Client: The target is a DUF5648 domain-containing protein from Trichinella.

Target sequence: MNLLFFFIFYNFCLADGVPRILKNLYRLYDNLNRSNLLLTDRIEYEKMSKDPRYTDLGTIGSISPEEDPMCPELLPIYCIYSPLKRSHYYITDELLLKVRLSEGYENKGIIGYAAPGYGACDAFTRIYEFYSPYSGVIQFADLEWAEKFMRGQGGHAYQAQLCLFGQ

Starting binder: SRLNKMRYYASALLPPEEADKVRKEVNKLLKEGDEEKVIDRLVEAMKKYAPGMTEFLESQAKEIREEIKKRK

Computed backbone of the complex, before any changes:
């Protein structure tokens, strides 16, 4: 094995072992369309947060911009868009993604990667997802509010949990 | 902020027409700087549609008022 081949292989391994680079996940609530908007671009977030249409919910955690070979269980977070509802939605379930695309949702790509369970990949920030058939809105909730929704308060049904990286 | 979280949850708990009405009223009150009336309006609206959450909503309102007091 020559030194050039070893050097190339060594650099490939270093890239795989680099500390995880994370990006903040910012949350705005679109009051007009009653939907969440998740952003990773700080400049865009700050600009949109000044628009009275949105309620600024700040950062909700961090996500990985890419897959991590050291943590293969990371899930892609797909952003889809409904032209009918003029709303963005975020899902990790690939069967649901296929169904939504067949229903006319537009695939806006992957915004980043997050863990499927608490503590996986050192992701400890839990986000709970609920659907309300009463209001017709998909809701993200922290633990305090999630406890009320899990007991059926406000007509919400539990759908999922996703874990983000630290705040 | 905890107030902004309550604004979000009010939109999520209310029927679409009521959520839009409350949003417009809250926006007016925020422009007037009257955060106490914002809290009262949000709690009133949510208690009507989720009466089982009344005690929790009042507890959240208390915490928001404490946060506002600390800013002064």
């Amino acid at each position: 094995m020559n030194l050039l081949f070893f050097f190339i292989f060594y650099n490939f391994c270093l890239a795989d072992g680099v500390p995880r680079i994370l990006k903040n996940l910012y949350r705005l609530y679109d009051n007009l369309n009653r939907s969440n908007l998740l952003l990773t671009d700080r400049i865009e977030y700050e600009k949109m947060s000044k628009d009275p249409r949105y309620t600024d919910l700040g950062t909700i955690g961090s996500i990985s911009p890419e897959e991590d070979p050291m943590c293969p269980e990371l899930l892609p977070i797909y952003c889809i868009y409904s032209p009918l509802k003029r709303s963005h939605y975020y899902i990790t379930d690939e069967l649901l993604l296929k169904v939504r695309l067949s229903e006319g949702y537009e695939n806006k790509g992957i915004i980043g990667y997050a863990a499927p369970g608490y503590g996986a990949c050192d992701a400890f920030t839990r986000i709970y997802e609920f659907y309300s058939p009463y209001s017709g809105v998909i809701q993200f909730a922290d633990l305090e509010w999630a406890e009320k929704f899990m007991r059926g308060q406000g007509g919400h049904a539990y759908q999922a949990q996703l874990c983000l990286f630290g705040q | 902020s905890r107030l902004n979280k309550m604004r979000y949850y009010a939109s999520a708990l209310l029927p679409p027409e009521e959520a839009d009405k409350v949003r417009k009223e809250v926006n007016k009150l925020l422009k007037e700087g009257d955060e106490e009336k914002v809290i009262d309006r949000l709690v009133e609206a949510m208690k009507k549609y989720a009466p089982g959450m009344t005690e929790f909503l009042e507890s959240q309102a208390k915490e928001i008022r404490e946060e506002i007091k600390k800013r002064k």

Consultant: All structures and outcomes here come from computation, not from experiment.

Client: What happens if binder tyrosine 8 changes to tryptophan, tyrosine 9 to valine and leucine 14 to tyrosine?

Consultant: Tyr8 hydrogen-bonds to target Arg27, Gln139 and the Phe140 backbone. Tyr9 rests against target Ala141, Trp145 and Phe149, and the Leu14 backbone bonds to target Arg34. The mutant is predicted to bind more weakly. It cannot be placed reliably, so contacts do not explain the loss.

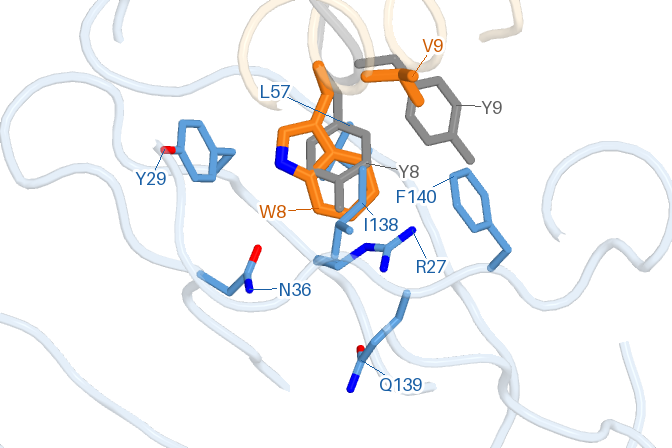
Tyrosine 8 to tryptophan and tyrosine 9 to valine near target Tyr29 and Gln139, with old side chains gray, new ones orange and target residues blue. These views use one predicted model apiece and draw its polar contacts as dashes; only those that persist from model to model count as bonds in the text.

Client: And tyrosine 9 to lysine alone?

Consultant: Besides its ring packing, Tyr9 bonds to the backbone of target Asp142. Predicted binding is reduced. The new arrangement is uncertain, but a flexible, charged chain probably substitutes poorly for a ring on this aromatic patch.

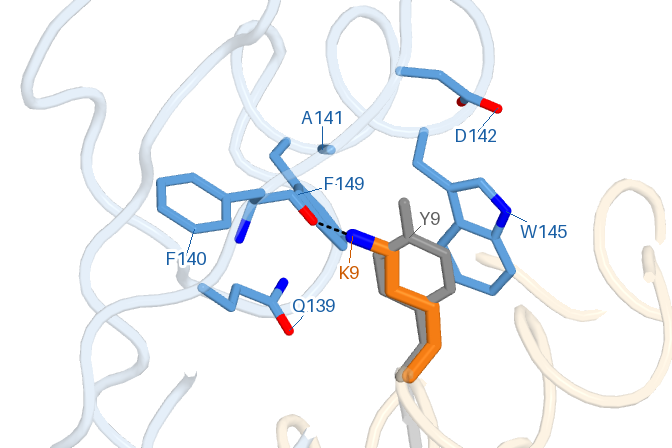
Tyrosine 9 to lysine beside target Asp142, Trp145 and Phe149.

Client: What about arginine 2, leucine 57 and glutamine 60, all to phenylalanine?

Consultant: Arg2 forms a salt bridge with target Glu144, binder Leu57 contacts target Trp145, and Gln60 grazes both. The changes are predicted to impair binding severely, with no dependable model of the complex. Losing the charge pair may contribute.

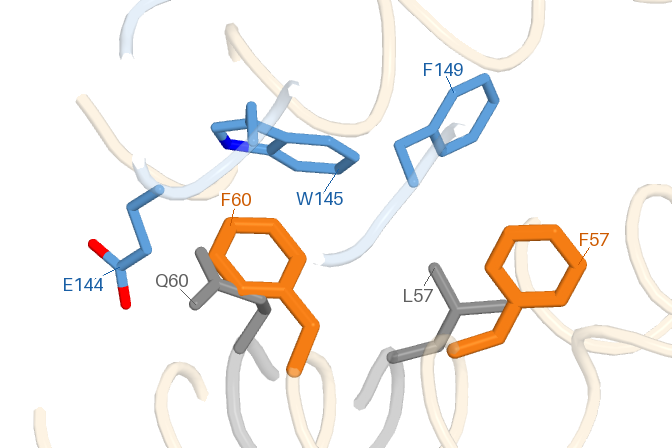
Glutamine 60 and leucine 57 to phenylalanine near target Glu144 and Trp145.

Client: Tyrosine 8 to arginine, alanine 12 to leucine and alanine 50 to valine?

Consultant: Tyr8 lies against target Tyr29 and Leu57, Ala12 meets target Ser135 and Gln139, and Ala50 brushes target Gly154. Predicted binding is greatly reduced, and the geometry is too uncertain to say why.

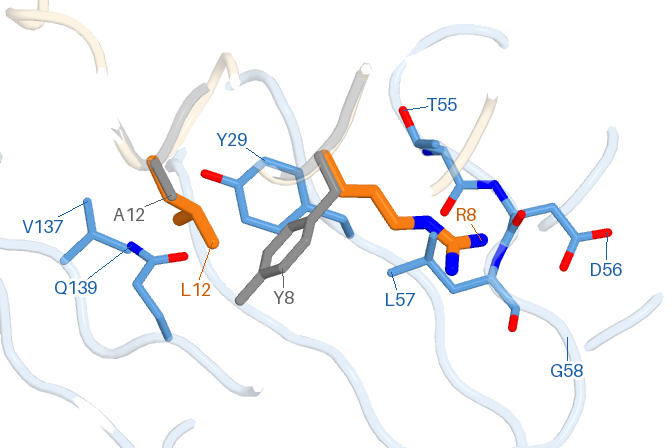
Tyrosine 8 to arginine and alanine 12 to leucine, overlaid on the earlier pose near target Tyr29 and Gln139.

Client: How about tyrosine 9 to phenylalanine, phenylalanine 56 to leucine and glutamine 60 to alanine?

Consultant: All three border target Trp145, Gln60 only faintly, and Phe56 also covers target Glu144 and Lys148. This mutant is predicted to bind more weakly. Its placement is unreliable, though smaller side chains might cover Trp145 less well. The starting binder remains the working design.

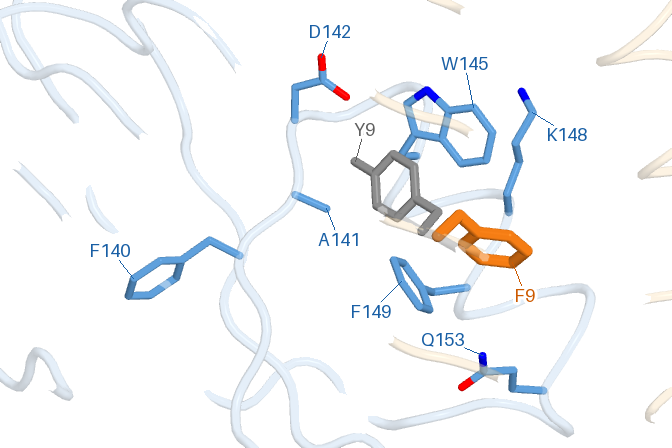
Tyrosine 9 to phenylalanine beside target Ala141, Trp145 and Phe149.

Client: What if leucine 13 and leucine 14 both change to methionine?

Consultant: Leu13, at the end of helix 1, touches target Gly154 and His156. Leu14, in the following loop, bonds through its backbone to target Arg34. Predicted binding is improved, and this becomes the working design. The His156 and Arg34 contacts persist, while binder Met46 and Gln60 now lean on target Trp145. The binder may seat better overall, but neither change can be credited alone.

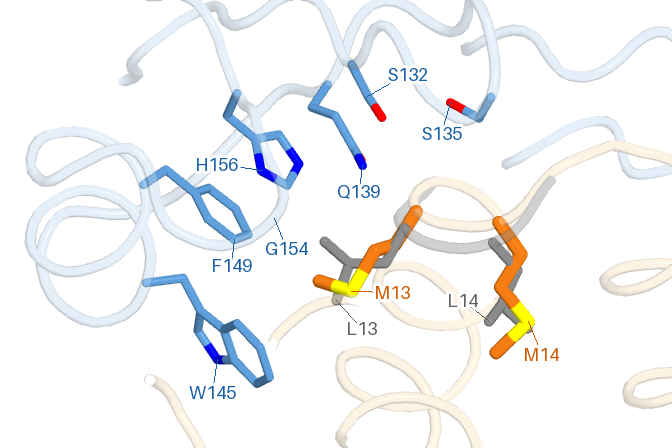
Leucine 13 and leucine 14 to methionine near target Ser135, Gly154 and His156.

Client: And alanine 12 to valine?

Consultant: Ala12 now touches target Val137, with a backbone hydrogen bond to target Ser135. The mutant is predicted to bind more tightly and is carried forward. Val12 contacts target Tyr29 and Gln139, and its backbone bonds to target Ser132 and His156. The benefit could come from the repositioned backbone as much as from added bulk.

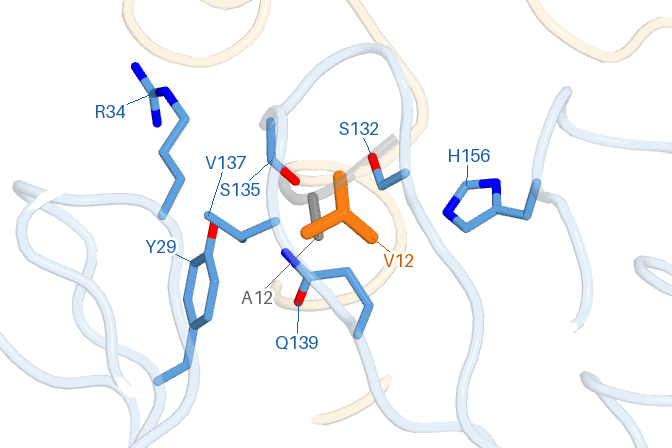
Alanine 12 to valine among target Tyr29, Ser132, Gln139 and His156.

Client: Tyrosine 49 to isoleucine, methionine 53 to tryptophan and leucine 57 to glycine?

Consultant: Tyr49 skims target Tyr134, loop residue Met53 contacts target Trp145, Lys148 and Gln153, and binder Leu57 also meets Trp145. The set is predicted to impair binding. Trp53 keeps the methionine's partners, but Ile49 and Gly57 make no lasting contact. Glycine probably uncovers part of Trp145 and may loosen helix 4.

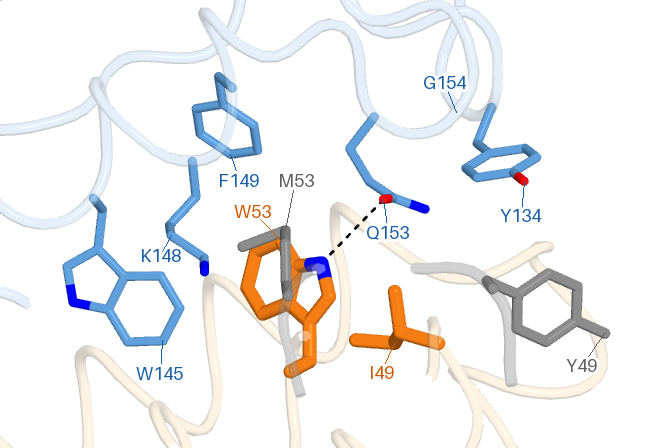
Methionine 53 to tryptophan and tyrosine 49 to isoleucine near target Tyr134, Trp145 and Lys148.

Client: What does tyrosine 9 to arginine do?

Consultant: Tyr9 still spans target Ala141, Trp145 and Phe149. Predicted binding is reduced. Arg9 retains only Trp145, and binder Arg2 and Lys5 lose their salt bridges to target Glu144 and Asp142. As with lysine, the patch seems to prefer a ring to a positive charge.

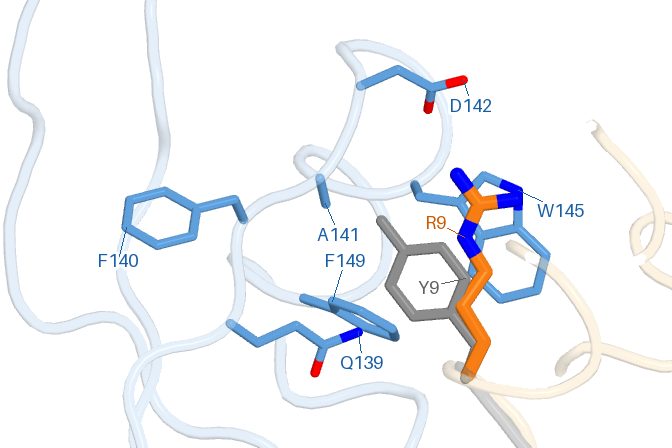
Tyrosine 9 to arginine beside target Ala141, Trp145 and Phe149.

Client: And asparagine 4 to aspartate, tyrosine 8 to threonine and valine 12 to isoleucine?

Consultant: Asn4 bonds to the backbone of target Asp56, while Tyr8 and Val12 both lie against target Tyr29 and Gln139. The mutant is predicted to bind much more weakly. Asp4 loses that bond, Thr8 makes none of the tyrosine's hydrogen bonds, and Ile12 leaves Gln139. Threonine is probably too short here, though its effect is not isolated.

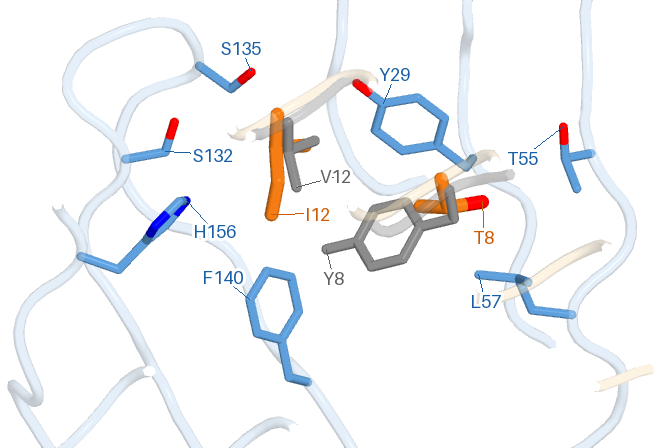
Valine 12 to isoleucine and tyrosine 8 to threonine near target Tyr29, Leu57 and His156.

Client: What about tyrosine 9 to phenylalanine, serine 11 to glycine and valine 12 to glycine?

Consultant: Tyr9 bonds to the backbone of target Asp142, Ser11 bonds to target Tyr29, and Val12 presses against that same ring. Predicted binding is greatly improved, giving a new working design. Phe9 gives up the hydrogen bond but extends its packing to target Gln139 and Phe140. Gly11 makes little contact, and the Gly12 backbone bonds to target Ser132 and Ser135.

Glycine usually destabilizes a helix, but here removing side chains may let helix 1 settle closer to the target. The credit belongs to the set, especially as Phe9 also appears in an earlier mutant with reduced predicted binding.

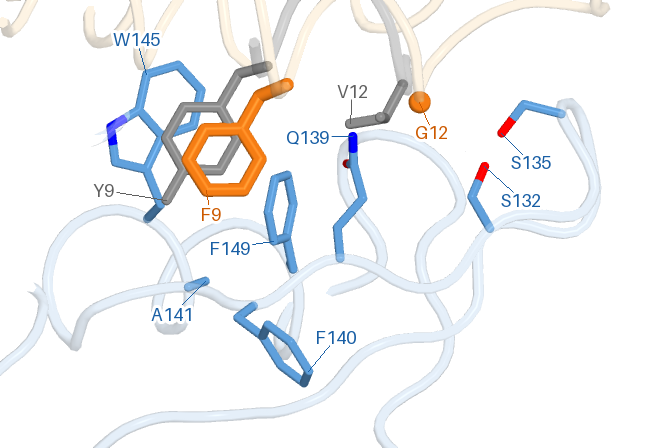
Tyrosine 9 to phenylalanine and valine 12 to glycine near target Ser132, Ser135, Phe140 and Trp145.

Client: Lysine 5 to methionine, leucine 57 to glutamine and glutamine 60 to leucine?

Consultant: All three touch target Trp145. Lys5 also pairs with target Asp142, and Gln60 bonds to target Glu144. The changes are predicted to impair binding sharply. Met5 and Leu60 still reach Trp145, but both polar links vanish and Gln57 disengages. Nonpolar packing apparently does not make up for leaving these acids without those partners.

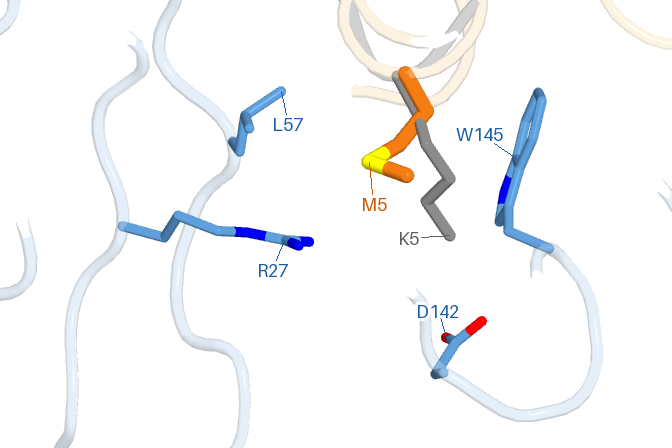
Lysine 5 to methionine near target Leu57, Asp142 and Trp145.

Client: How does glycine 12 to isoleucine fare?

Consultant: Gly12 bonds through its backbone to target Ser132 and Ser135. Predicted binding is greatly reduced. Ile12 keeps those bonds and adds packing against target Tyr29, Phe130 and Ile138, yet binder Tyr8 loses hydrogen bonds to target Asn36 and Gln139, and binder Arg2 loses its salt bridge. The bulk probably shifts helix 1, so a local gain costs contacts further along.

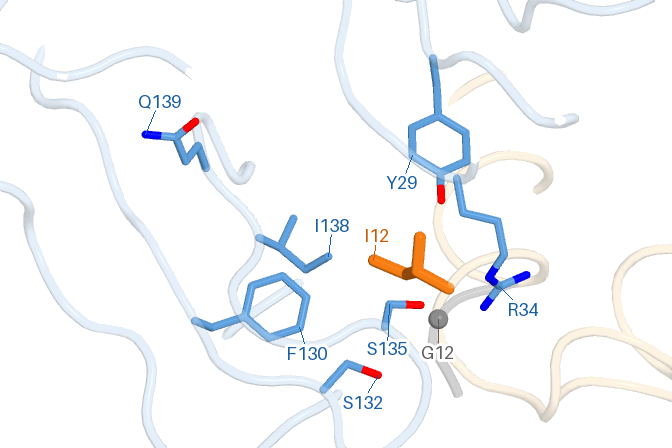
Glycine 12 to isoleucine among target Tyr29, Phe130 and Ile138.

Client: And arginine 2 to serine, lysine 5 to arginine and methionine 53 to leucine?

Consultant: Arg2 and Lys5 pair with target Glu144 and Asp142, and Met53 reaches target Trp145, Lys148, Phe149 and Gln153. This mutant is predicted to bind far more weakly. Ser2 loses contact, although Arg5 bridges both acids. Neither Arg5 nor Leu53 covers Trp145, and Leu53 also misses Phe149, so lost aromatic packing is a plausible cause.

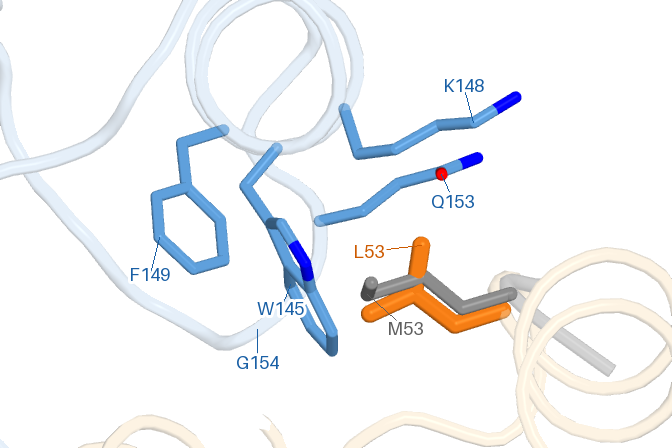
Methionine 53 to leucine near target Trp145, Lys148 and Phe149.

Client: Glycine 12 to valine, methionine 14 to leucine and proline 16 to aspartate?

Consultant: Gly12 holds target Ser132 and Ser135, Met14 grazes target Tyr134 and Ser135, and Pro16 rests on target Arg34 and Ser135. Predicted binding is sharply reduced. Leu14 and Asp16 gain a backbone bond and a salt bridge to Arg34, respectively, but binder Arg2 and Tyr8 suffer the same losses as with isoleucine. That suggests a branched residue at position 12 no longer fits this working design.

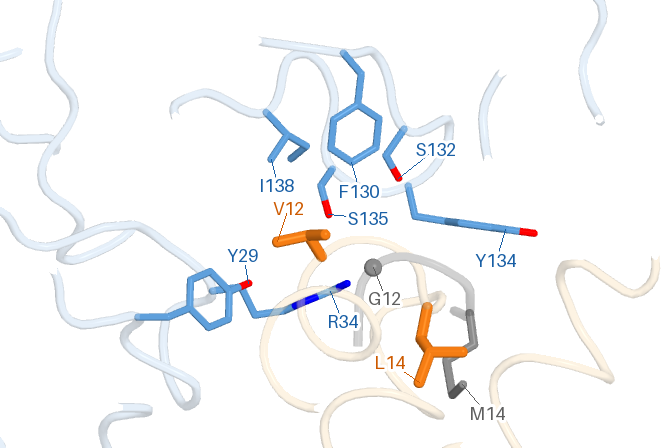
Glycine 12 to valine and methionine 14 to leucine near target Tyr29, Arg34 and Ile138.

Client: What about alanine 19 to proline, phenylalanine 56 to glutamine and glutamine 60 to lysine?

Consultant: Ala19 has no stable target partner, Phe56 covers target Glu144, Trp145 and Lys148, and Gln60 bonds to Glu144. The set is predicted to impair binding severely. Pro19 reaches target Arg34, and Lys60 pairs with Glu144 but sits near the positive Lys148. Binder Gln56, Met46 and Met53 all lack contact with Trp145, which probably outweighs the gains.

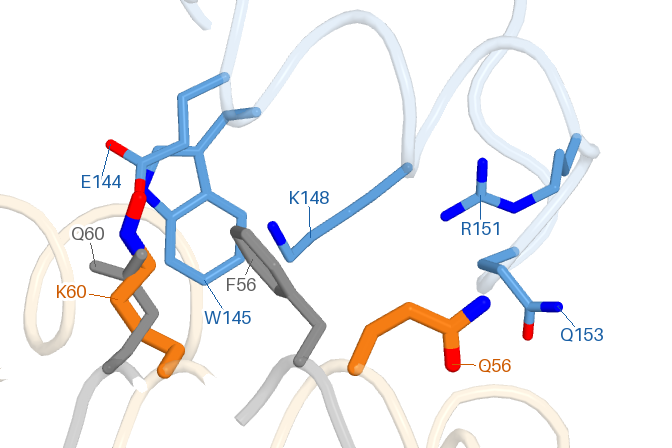
Glutamine 60 to lysine and phenylalanine 56 to glutamine near target Glu144, Trp145 and Lys148.

Client: And tyrosine 8 to lysine, phenylalanine 9 to arginine and glycine 12 to asparagine?

Consultant: Tyr8 lies on target Tyr29, Leu57 and Gln139, Phe9 covers the patch around target Trp145, and Gly12 bonds to the target serines. The mutant is predicted to bind much more weakly. No trustworthy pose emerges, but replacing both rings with charges plausibly removes the core of the interface.

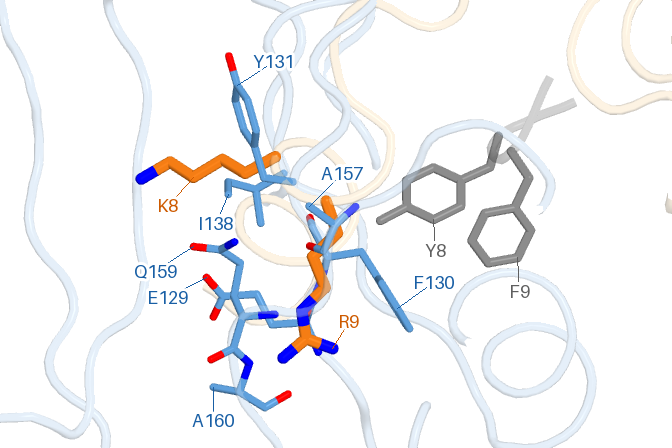
Tyrosine 8 to lysine and phenylalanine 9 to arginine, overlaid on the earlier pose with target Phe130, Tyr131 and Ile138.

Client: Which design is best overall?

Consultant: The working design carrying Phe9, Gly11, Gly12, Met13 and Met14. It is predicted to bind far more tightly than the start, with a confidently modelled interface.

Final binder: SRLNKMRYFAGGMMPPEEADKVRKEVNKLLKEGDEEKVIDRLVEAMKKYAPGMTEFLESQAKEIREEIKKRK

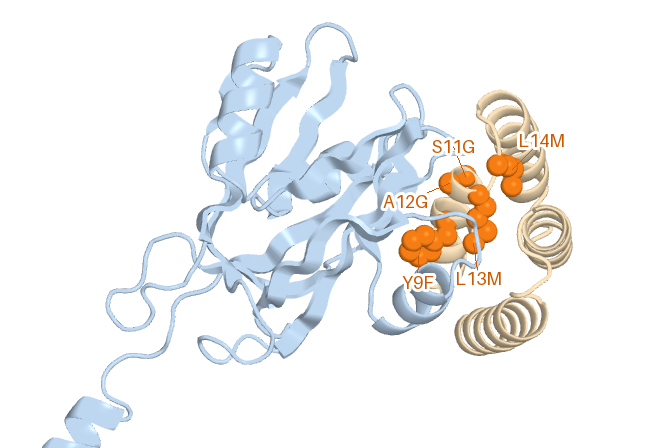
The whole final complex, with the target pale blue, the binder pale orange and side chains that differ from the start as orange spheres.

Client: So what does this target want from a binder?

Consultant: The predictions favor neighboring aromatic residues on helix 1: Tyr8, which combines packing with hydrogen bonds to the target's strands, and Phe9, against target Trp145 and Phe149. Alongside Phe9, they favor glycines at positions 11 and 12. Methionines at 13 and 14 are supported as a pair.

They also favor surrounding target Trp145 with the binder's nonpolar Met46, Met53, Phe56 and Leu57, while positive Arg2 and Lys5 and polar Gln60 engage target Asp142 and Glu144. The evidence there comes only from modelled contacts and combined changes.

They disfavor positive charge at position 9, bulky branching at position 12 in the final design, and combinations that replace Tyr8 or uncover target Trp145, even when a new salt bridge forms.